Engineer: The target is a Complex 1 LYR protein domain-containing protein from Oomycota: MTGIGLRREVLALYRDVLRVAKDFPDRSIGRKLQYNARELLRLRRRESNAARIQTHLEEGRDALRVYQVLQNDPELLTAIKRKKTPIADAKK

The starting nanobody is: DVQLVESGGGLVQPGGSLRLSCAASGFTFGILMPGWFRQAPGKEREFIGAIIIVLRTIFYAVSVKGRFTISRDNSKNTLYLQMNSLRPEDTAVYYCAALVAVSRSSRDVEWYWGQGTLVTVSS

Here is the predicted structure of the unmutated complex.
């Protein structure tokens, strides 16, 4: 098994993670997930060690598993909304 | 066998603080999303917050954000819930839960649950 094939698979997997995060129902959470996924991809894109590449593939698959649960569980989605409301006194 | 064991529940006055612990053991595959839920009498189970391990992201329910903090001690394989500014409506059985992959070859996941620990906020 070549490192080129594994690296291509890692890139494809992280594109899927980014796409799912971009379409996340809560925009603020989706942006945070996109940022974290992009940072992980940036840190790992130059990896050449086959064992570490395999670990990245497993982690990417785990991320997709979590997103699938969140997308299919309205209770979790509703409960996950950020507390980022403007700090404002009791105005309309 | 997989086990999640909560501790730290009890009686506390309104405005008080309490820290819950959840010790995890026996997991064959990595935990994907450890977290906390609660269930008040006569109500459905409510999500409190969770960590998405691989994305280093912590999420909280709106009802508890700013008052509750989730943290993890990897050396003890323990998840914590720090609860501050407690209110009578926080009275519930609190559950530690973890989302885990069923196998390497499947996208199936499964929630594992602790036994629960009772928190009563009352004068």
């Amino acid at each position: 098994m070549t490192g080129i094939g594994l690296r291509r698979e890692v890139l494809a997997l992280y594109r899927d993670v980014l796409r799912v995060a971009k379409d996340f129902p809560d925009r603020s959470i989706g942006r945070k997930l996109q940022y974290n996924a992009r940072e992980l991809l940036r840190l790992r894109r130059r990896e050449s060690n086959a064992a570490r590449i395999q670990t990245h593939l497993e982690e990417g698959r785990d991320a997709l598993r979590v997103y699938q649960v969140l997308q299919n569980d309205p209770e979790l989605l509703t409960a996950i909304k950020r507390k980022k409301t403007p700090i404002a006194d009791a105005k309309k | 066998d997989v086990q999640l064991v909560e501790s730290g529940g009890g009686l506390v006055q309104p405005g008080g603080s309490l820290r819950l612990s959840c010790a995890a053991s026996g997991f064959t595959f990595g935990i994907l999303m450890p977290g906390w839920f609660r269930q008040a009498p006569g109500k459905e189970r409510e999500f409190i917050g969770a960590i998405i391990i691989v994305l280093r992201t912590i999420f909280y329910a709106v009802s508890v954000k700013g008052r509750f903090t989730i943290s993890r001690d990897n050396s003890k394989n323990t998840l914590y819930l720090q609860m501050n500014s407690l209110r009578p409506e926080d009275t519930a059985v609190y559950y530690c839960a973890a989302l885990v992959a069923v196998s390497r070859s499947s996208r199936d996941v499964e929630w594992y649950w602790g036994q629960g620990t009772l928190v009563t906020v009352s004068s």

Where do they meet, numbering each chain sequentially?

Analyst: The binder covers a largely helical target surface, where hydrophobic V66, V69, L70, L76, A79 and I80 lie alongside charged D62 and R65. All structures and outcomes here are computed predictions, with no binding measurements behind them.

Engineer: With the start as our baseline, what does L32Y+R56Y do? Binder L32 rests against target D62, R65 and V66, while binder R56 grazes target N36 and L40.

Analyst: It is inferior by the score, with no reliable pose. Tyrosine may be too bulky at 32, but either mutation could be responsible.

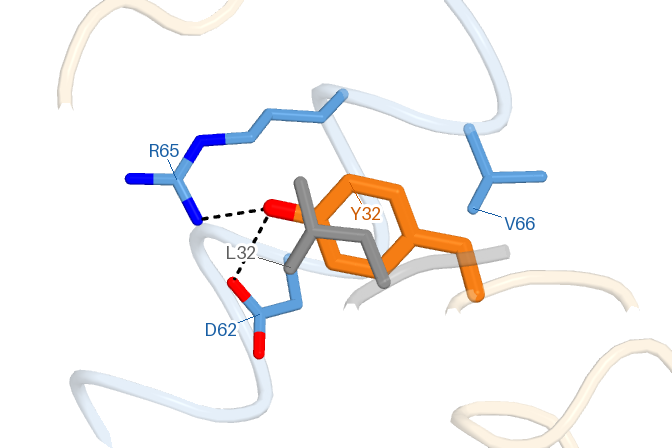
L32Y beside target D62, R65 and V66, with the old side chain gray, the new orange and target residues blue. These views use one predicted model apiece and draw its polar contacts as dashes; some don't hold up in repeat predictions, and the text doesn't count them.

Engineer: And L32Y+F59L? Binder F59, in CDR2, touches target I80.

Analyst: Also inferior, and its placement is uncertain. Suspicion falls on the shared tyrosine, though it is not isolated.

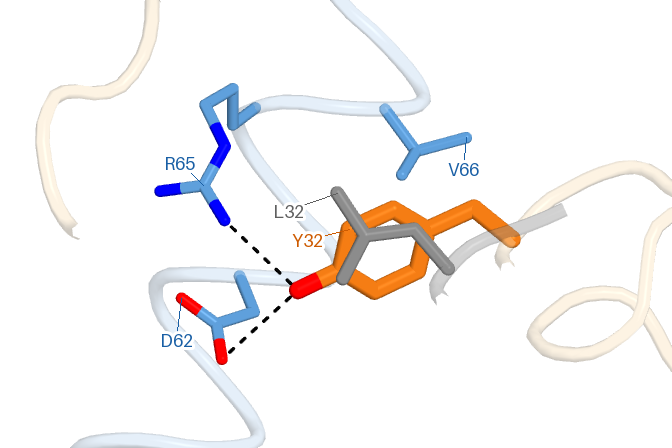
L32Y near target D62, R65 and V66.

Engineer: What about L32Y+L99V? In CDR3, L99 meets target V69.

Analyst: This mutant is far inferior by the score and has no dependable pose. Shortening L99 may remove hydrophobic contact while tyrosine crowds the same helix.

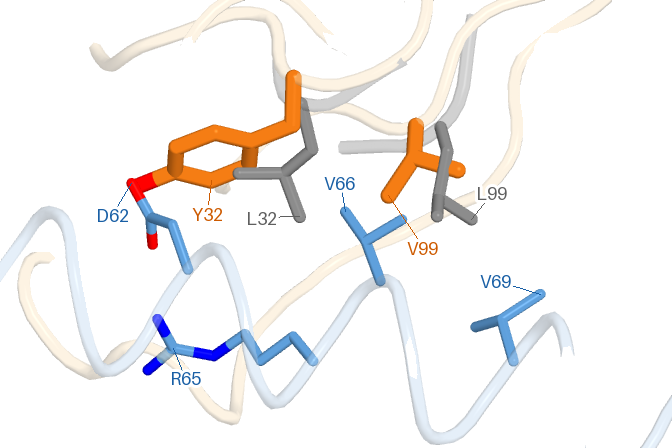
L32Y+L99V laid onto the baseline pose, with target D62, R65, V66 and V69.

Engineer: T57S+V109I? Binder T57 hydrogen-bonds to target N36, and V109 lies against target R65 and V69.

Analyst: Conservative as it looks, the pair is inferior. Without a trustworthy pose, contacts cannot explain why.

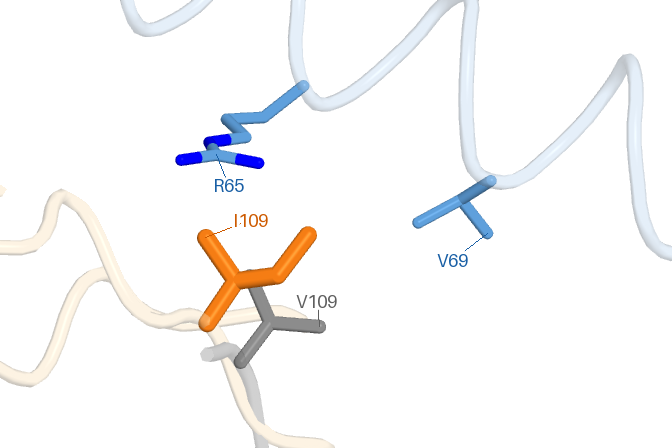
V109I with target R65 and V69.

Engineer: L32S+L55I? Besides the CDR1 leucine, this changes L55, which touches target Y67 and makes a backbone hydrogen bond to target N36.

Analyst: By the score it is far inferior, with its placement unresolved. Serine gives up nonpolar surface, and isoleucine branches nearer the backbone, so either might spoil the fit.

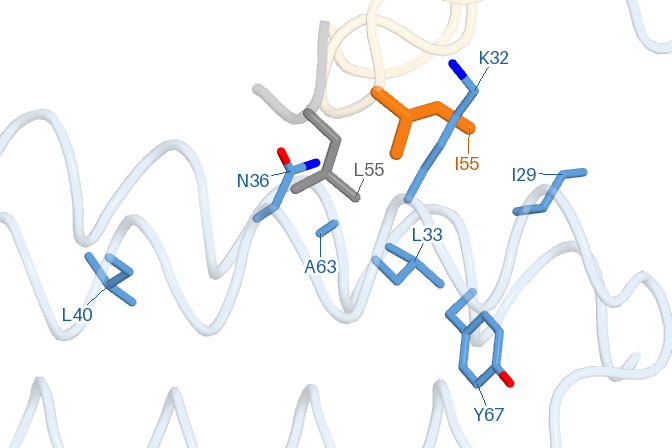
L55I among target residues including N36 and Y67.

Engineer: T57F+F59L changes the binder residues contacting target N36 and I80. How does it fare?

Analyst: It is superior by the score and becomes the baseline. F57 trades the hydrogen bond for packing against target I29, K32 and L33, while L59 reaches target I29, L70 and I80. Binder V62 gains a backbone hydrogen bond with target A79, though V109 leaves target V69. Broader hydrophobic coverage plausibly explains the gain.

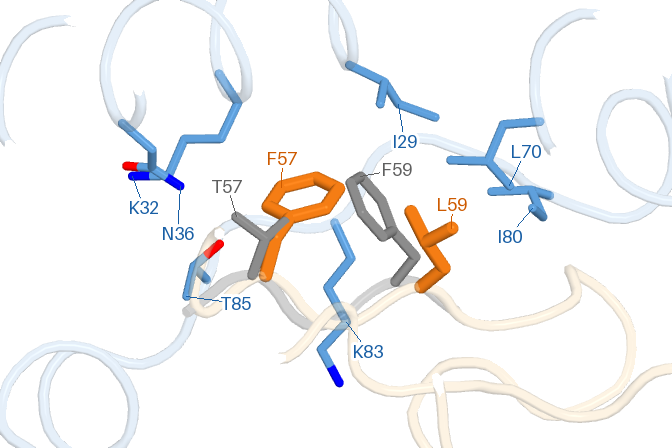
T57F+F59L with target residues including I29, K32, N36, L70 and I80.

Engineer: From there, L55E+L59F? L55 contacts target N36 and Y67, and L59 has those hydrophobic partners.

Analyst: This mutant is superior, and both mutations carry forward. The pose shifts: E55 forms a salt bridge with target K32 and still touches Y67, while restored F59 covers target L76, A79 and I80. Framework F47 gains a backbone hydrogen bond to target E75 but leaves I80. Charge pairing and the reseated aromatic rings may both contribute.

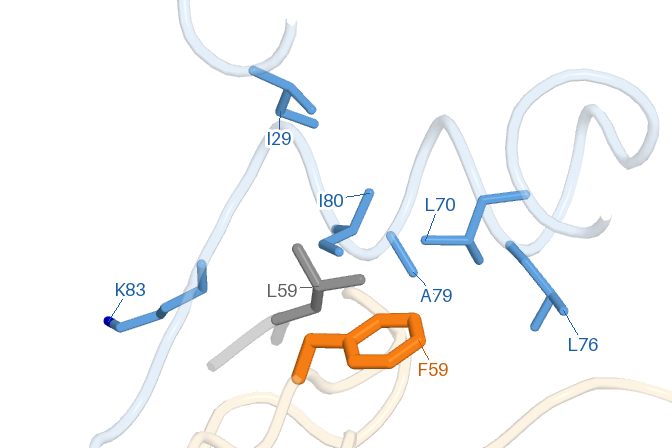
L59F with target residues including L76, A79 and I80.

Engineer: L32F+S106E? L32 now sits against target D62 and V66, and S106 brushes target R65.

Analyst: It is far inferior by the score, and no credible pose emerges. Glutamate near arginine looks attractive, but a ring at 32 may again fit poorly.

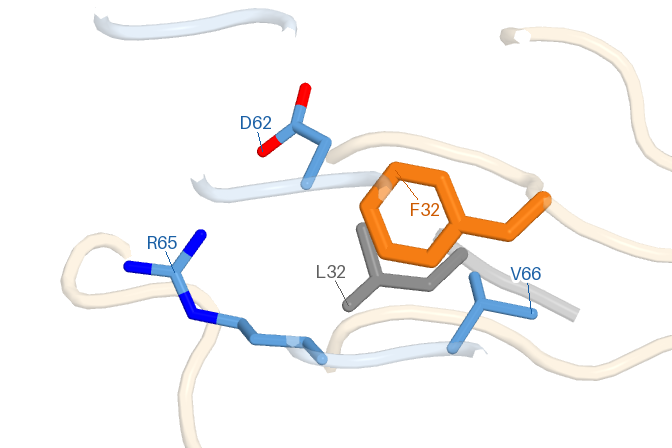
L32F beside target D62, R65 and V66.

Engineer: S105Y+S106T? Binder S105 has no steady partner, and S106 has only that light touch.

Analyst: It is level by the score, so the baseline stays. Y105 meets target R61, and T106 makes a backbone hydrogen bond to target R65. Other contacts appear, but binder L32 loses target V66. Added contacts need not improve a design.

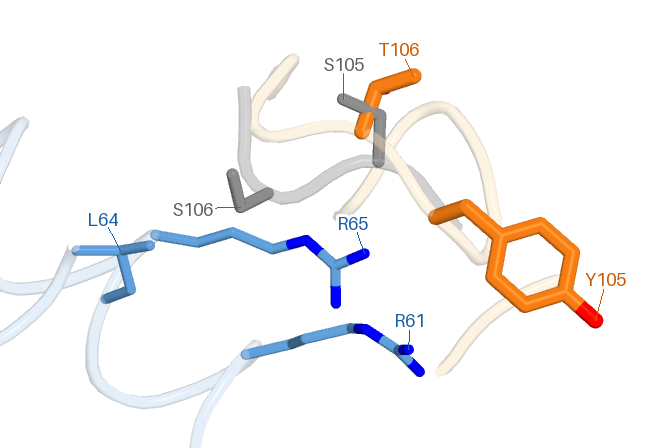
S105Y+S106T with target R61, L64 and R65.

Engineer: F57T+S105Y+R107N? F57 now lies on target I80 and K84, S105 remains unengaged, and R107 skims target R65.

Analyst: Superior by the score, this becomes the baseline. N107 hydrogen-bonds to target D16 and R61, whereas T57 and Y105 make only glancing contact. Binder E55 gains a hydrogen bond to target Y67 and A101 meets target R65, while L32 loses target V66. Asparagine both donates and accepts hydrogen bonds, which may suit that mixed-charge patch, but its contribution is not isolated.

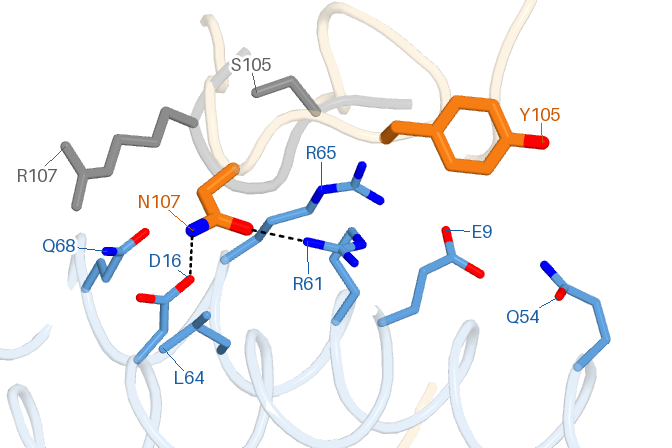
R107N+S105Y with target residues including D16, R61 and R65.

Engineer: I52Y+V54R+F59M? I52 touches target V66, V54 meets target E59, D62 and A63, and F59 covers target A79 and I80.

Analyst: The trio is far inferior and cannot be placed reliably. Larger side chains may crowd the helix, despite acidic partners for arginine.

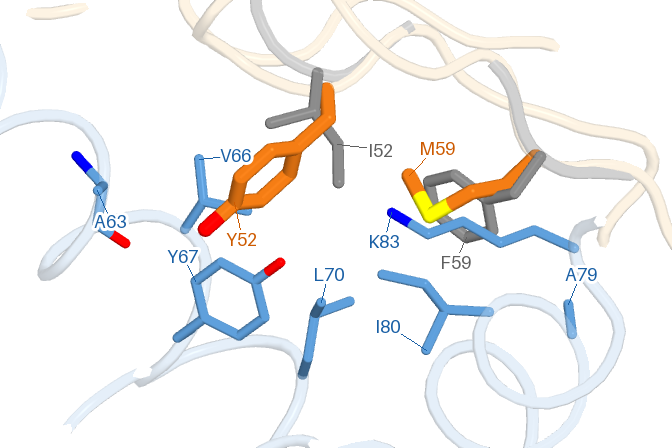
F59M+I52Y laid onto the baseline pose, with target residues including V66, A79 and I80.

Engineer: Y105F+S106M? Y105 grazes target R61 and R65, and S106 makes a backbone hydrogen bond to the latter.

Analyst: By the score, far inferior. F105 only brushes target R65, while M106 lies along target R61, L64 and R65. Binder positions 103 and 106 lose their backbone bonds to that R65, and E55 loses its bond to target Y67. The added packing apparently cannot replace these polar contacts.

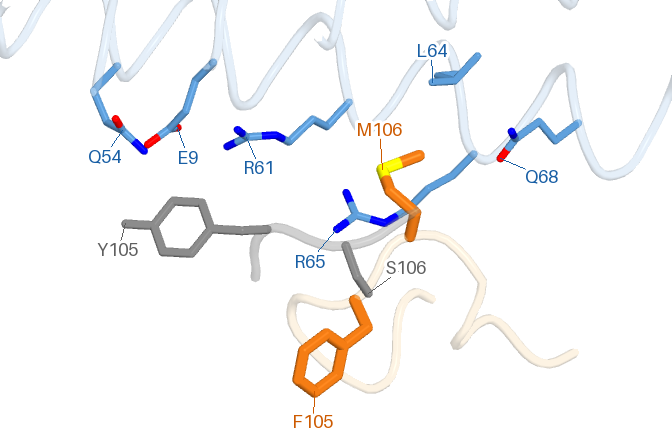
Y105F+S106M with target residues including R61, L64 and R65.

Engineer: L32E+Y105F+S106T? That changes the same loop pair plus L32, which touches target D62 and R65.

Analyst: It too is far inferior, with no settled pose. Target D62 might repel the glutamate, although Y105F is shared with the previous mutant and is also suspect.

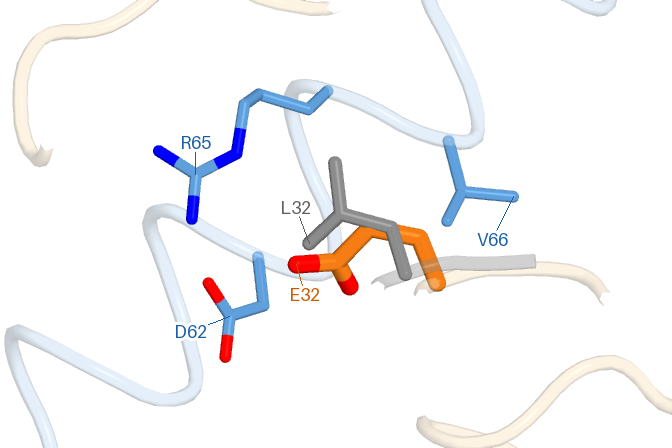
L32E beside target D62, R65 and V66.

Engineer: F59P+L99H? F59 rests on target A79 and I80, and L99 on target V66 and V69.

Analyst: This pair is far inferior by the score. Its geometry is uncertain, but proline may distort the backbone, and histidine may be too polar for the valines.

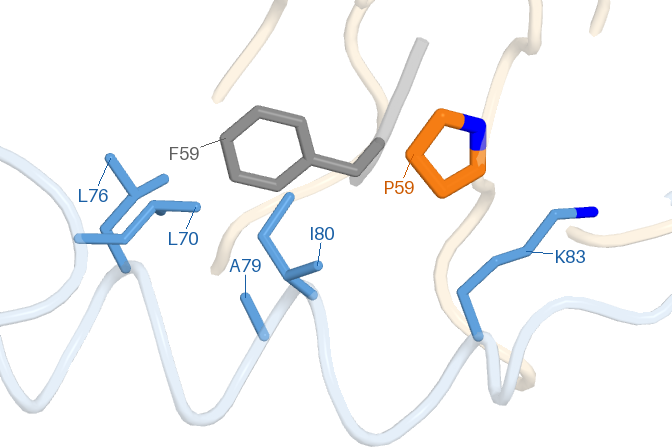
F59P with target residues including A79 and I80.

Engineer: I58L+L99Y+S106G? I58 lightly touches target K83 and A90, L99 covers those valines, and S106 bonds to target R65.

Analyst: Far inferior again, without a convincing pose. Tyrosine could crowd the valines, and glycine could loosen CDR3.

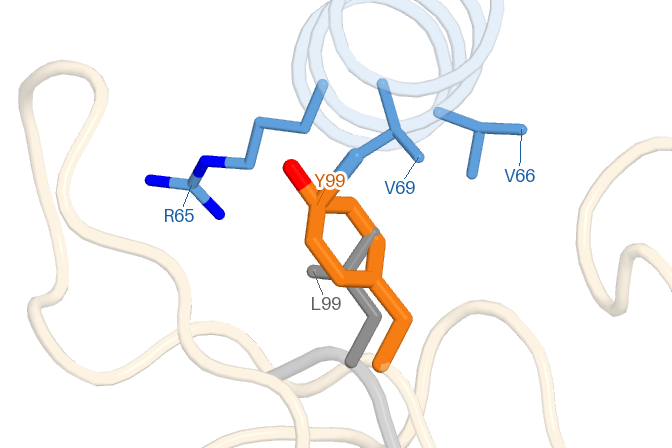
L99Y with target R65, V66 and V69.

Engineer: V54M+A101W+R104N? V54 sits by target E59, D62 and A63. A101 touches target R65, to which binder R104 makes a backbone hydrogen bond.

Analyst: The mutant is far inferior by the score. No dependable contacts emerge, but methionine and tryptophan may overfill spaces suited to small residues.

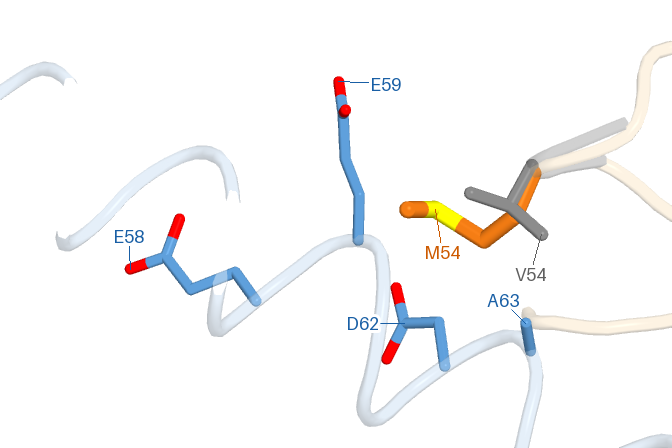
V54M laid onto the baseline pose, with target E58, E59, D62 and A63.

Engineer: F59I+N107K? F59 covers target A79 and I80, and N107 bonds to target D16 and R61.

Analyst: It is inferior by the score. I59 keeps both partners and adds target K84, but K107 loses those hydrogen bonds and merely grazes target Q68. Binder M33 and I52 also leave target V66. Lysine cannot accept hydrogen bonds as asparagine does, which may explain part of the decline.

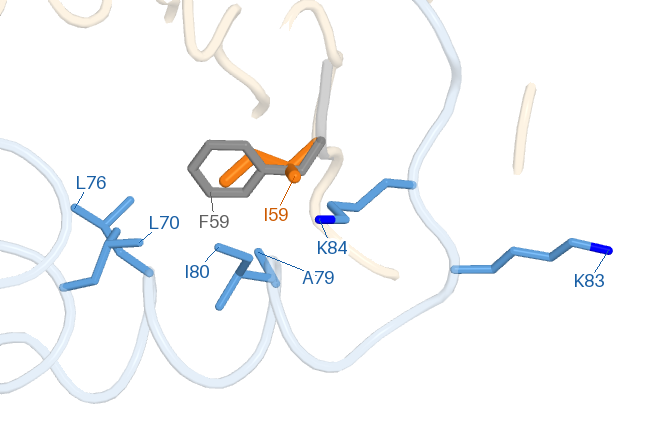
F59I with target residues including A79, I80 and K84.

Engineer: Which design ranks highest overall?

Analyst: The one carrying L55E+S105Y+R107N relative to the start. It is far superior to the start by the score, with a moderately confident predicted interface. Its sequence is: DVQLVESGGGLVQPGGSLRLSCAASGFTFGILMPGWFRQAPGKEREFIGAIIIVERTIFYAVSVKGRFTISRDNSKNTLYLQMNSLRPEDTAVYYCAALVAVSRYSNDVEWYWGQGTLVTVSS

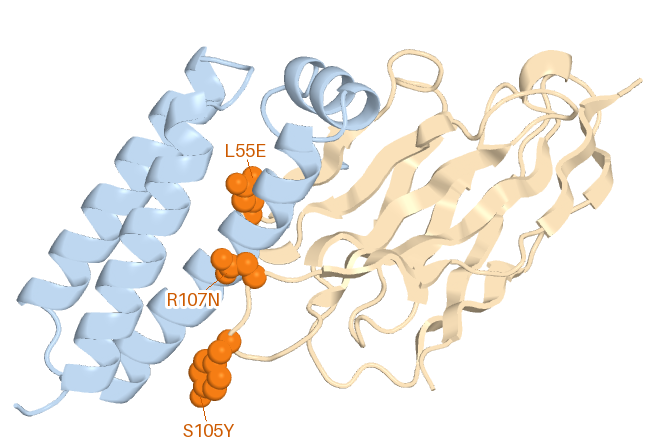
The final complex, with the target pale blue, the binder pale orange and side chains that differ from the start as orange spheres.

Engineer: What does this target want from a binder?

Analyst: The predictions favor small to medium nonpolar side chains at binder positions 32, 33, 52, 54, 99 and 101, against the target helix spanning E59 to V69. Binder F47 and F59 supply aromatic cover for target L76, A79 and I80, although leucine at 59 also appears in a superior mutant.

Around that core, they favor polar partners: binder E55 at target Y67, binder N107 at target D16 and R61, and backbone hydrogen bonds from binder S103, R104 and S106 to target R65. Since the mutations come in groups, individual preferences remain inferences. The pattern argues against aromatic or polar replacements for binder L32, bulkier residues along the central helix, and CDR3 changes that sacrifice those hydrogen bonds.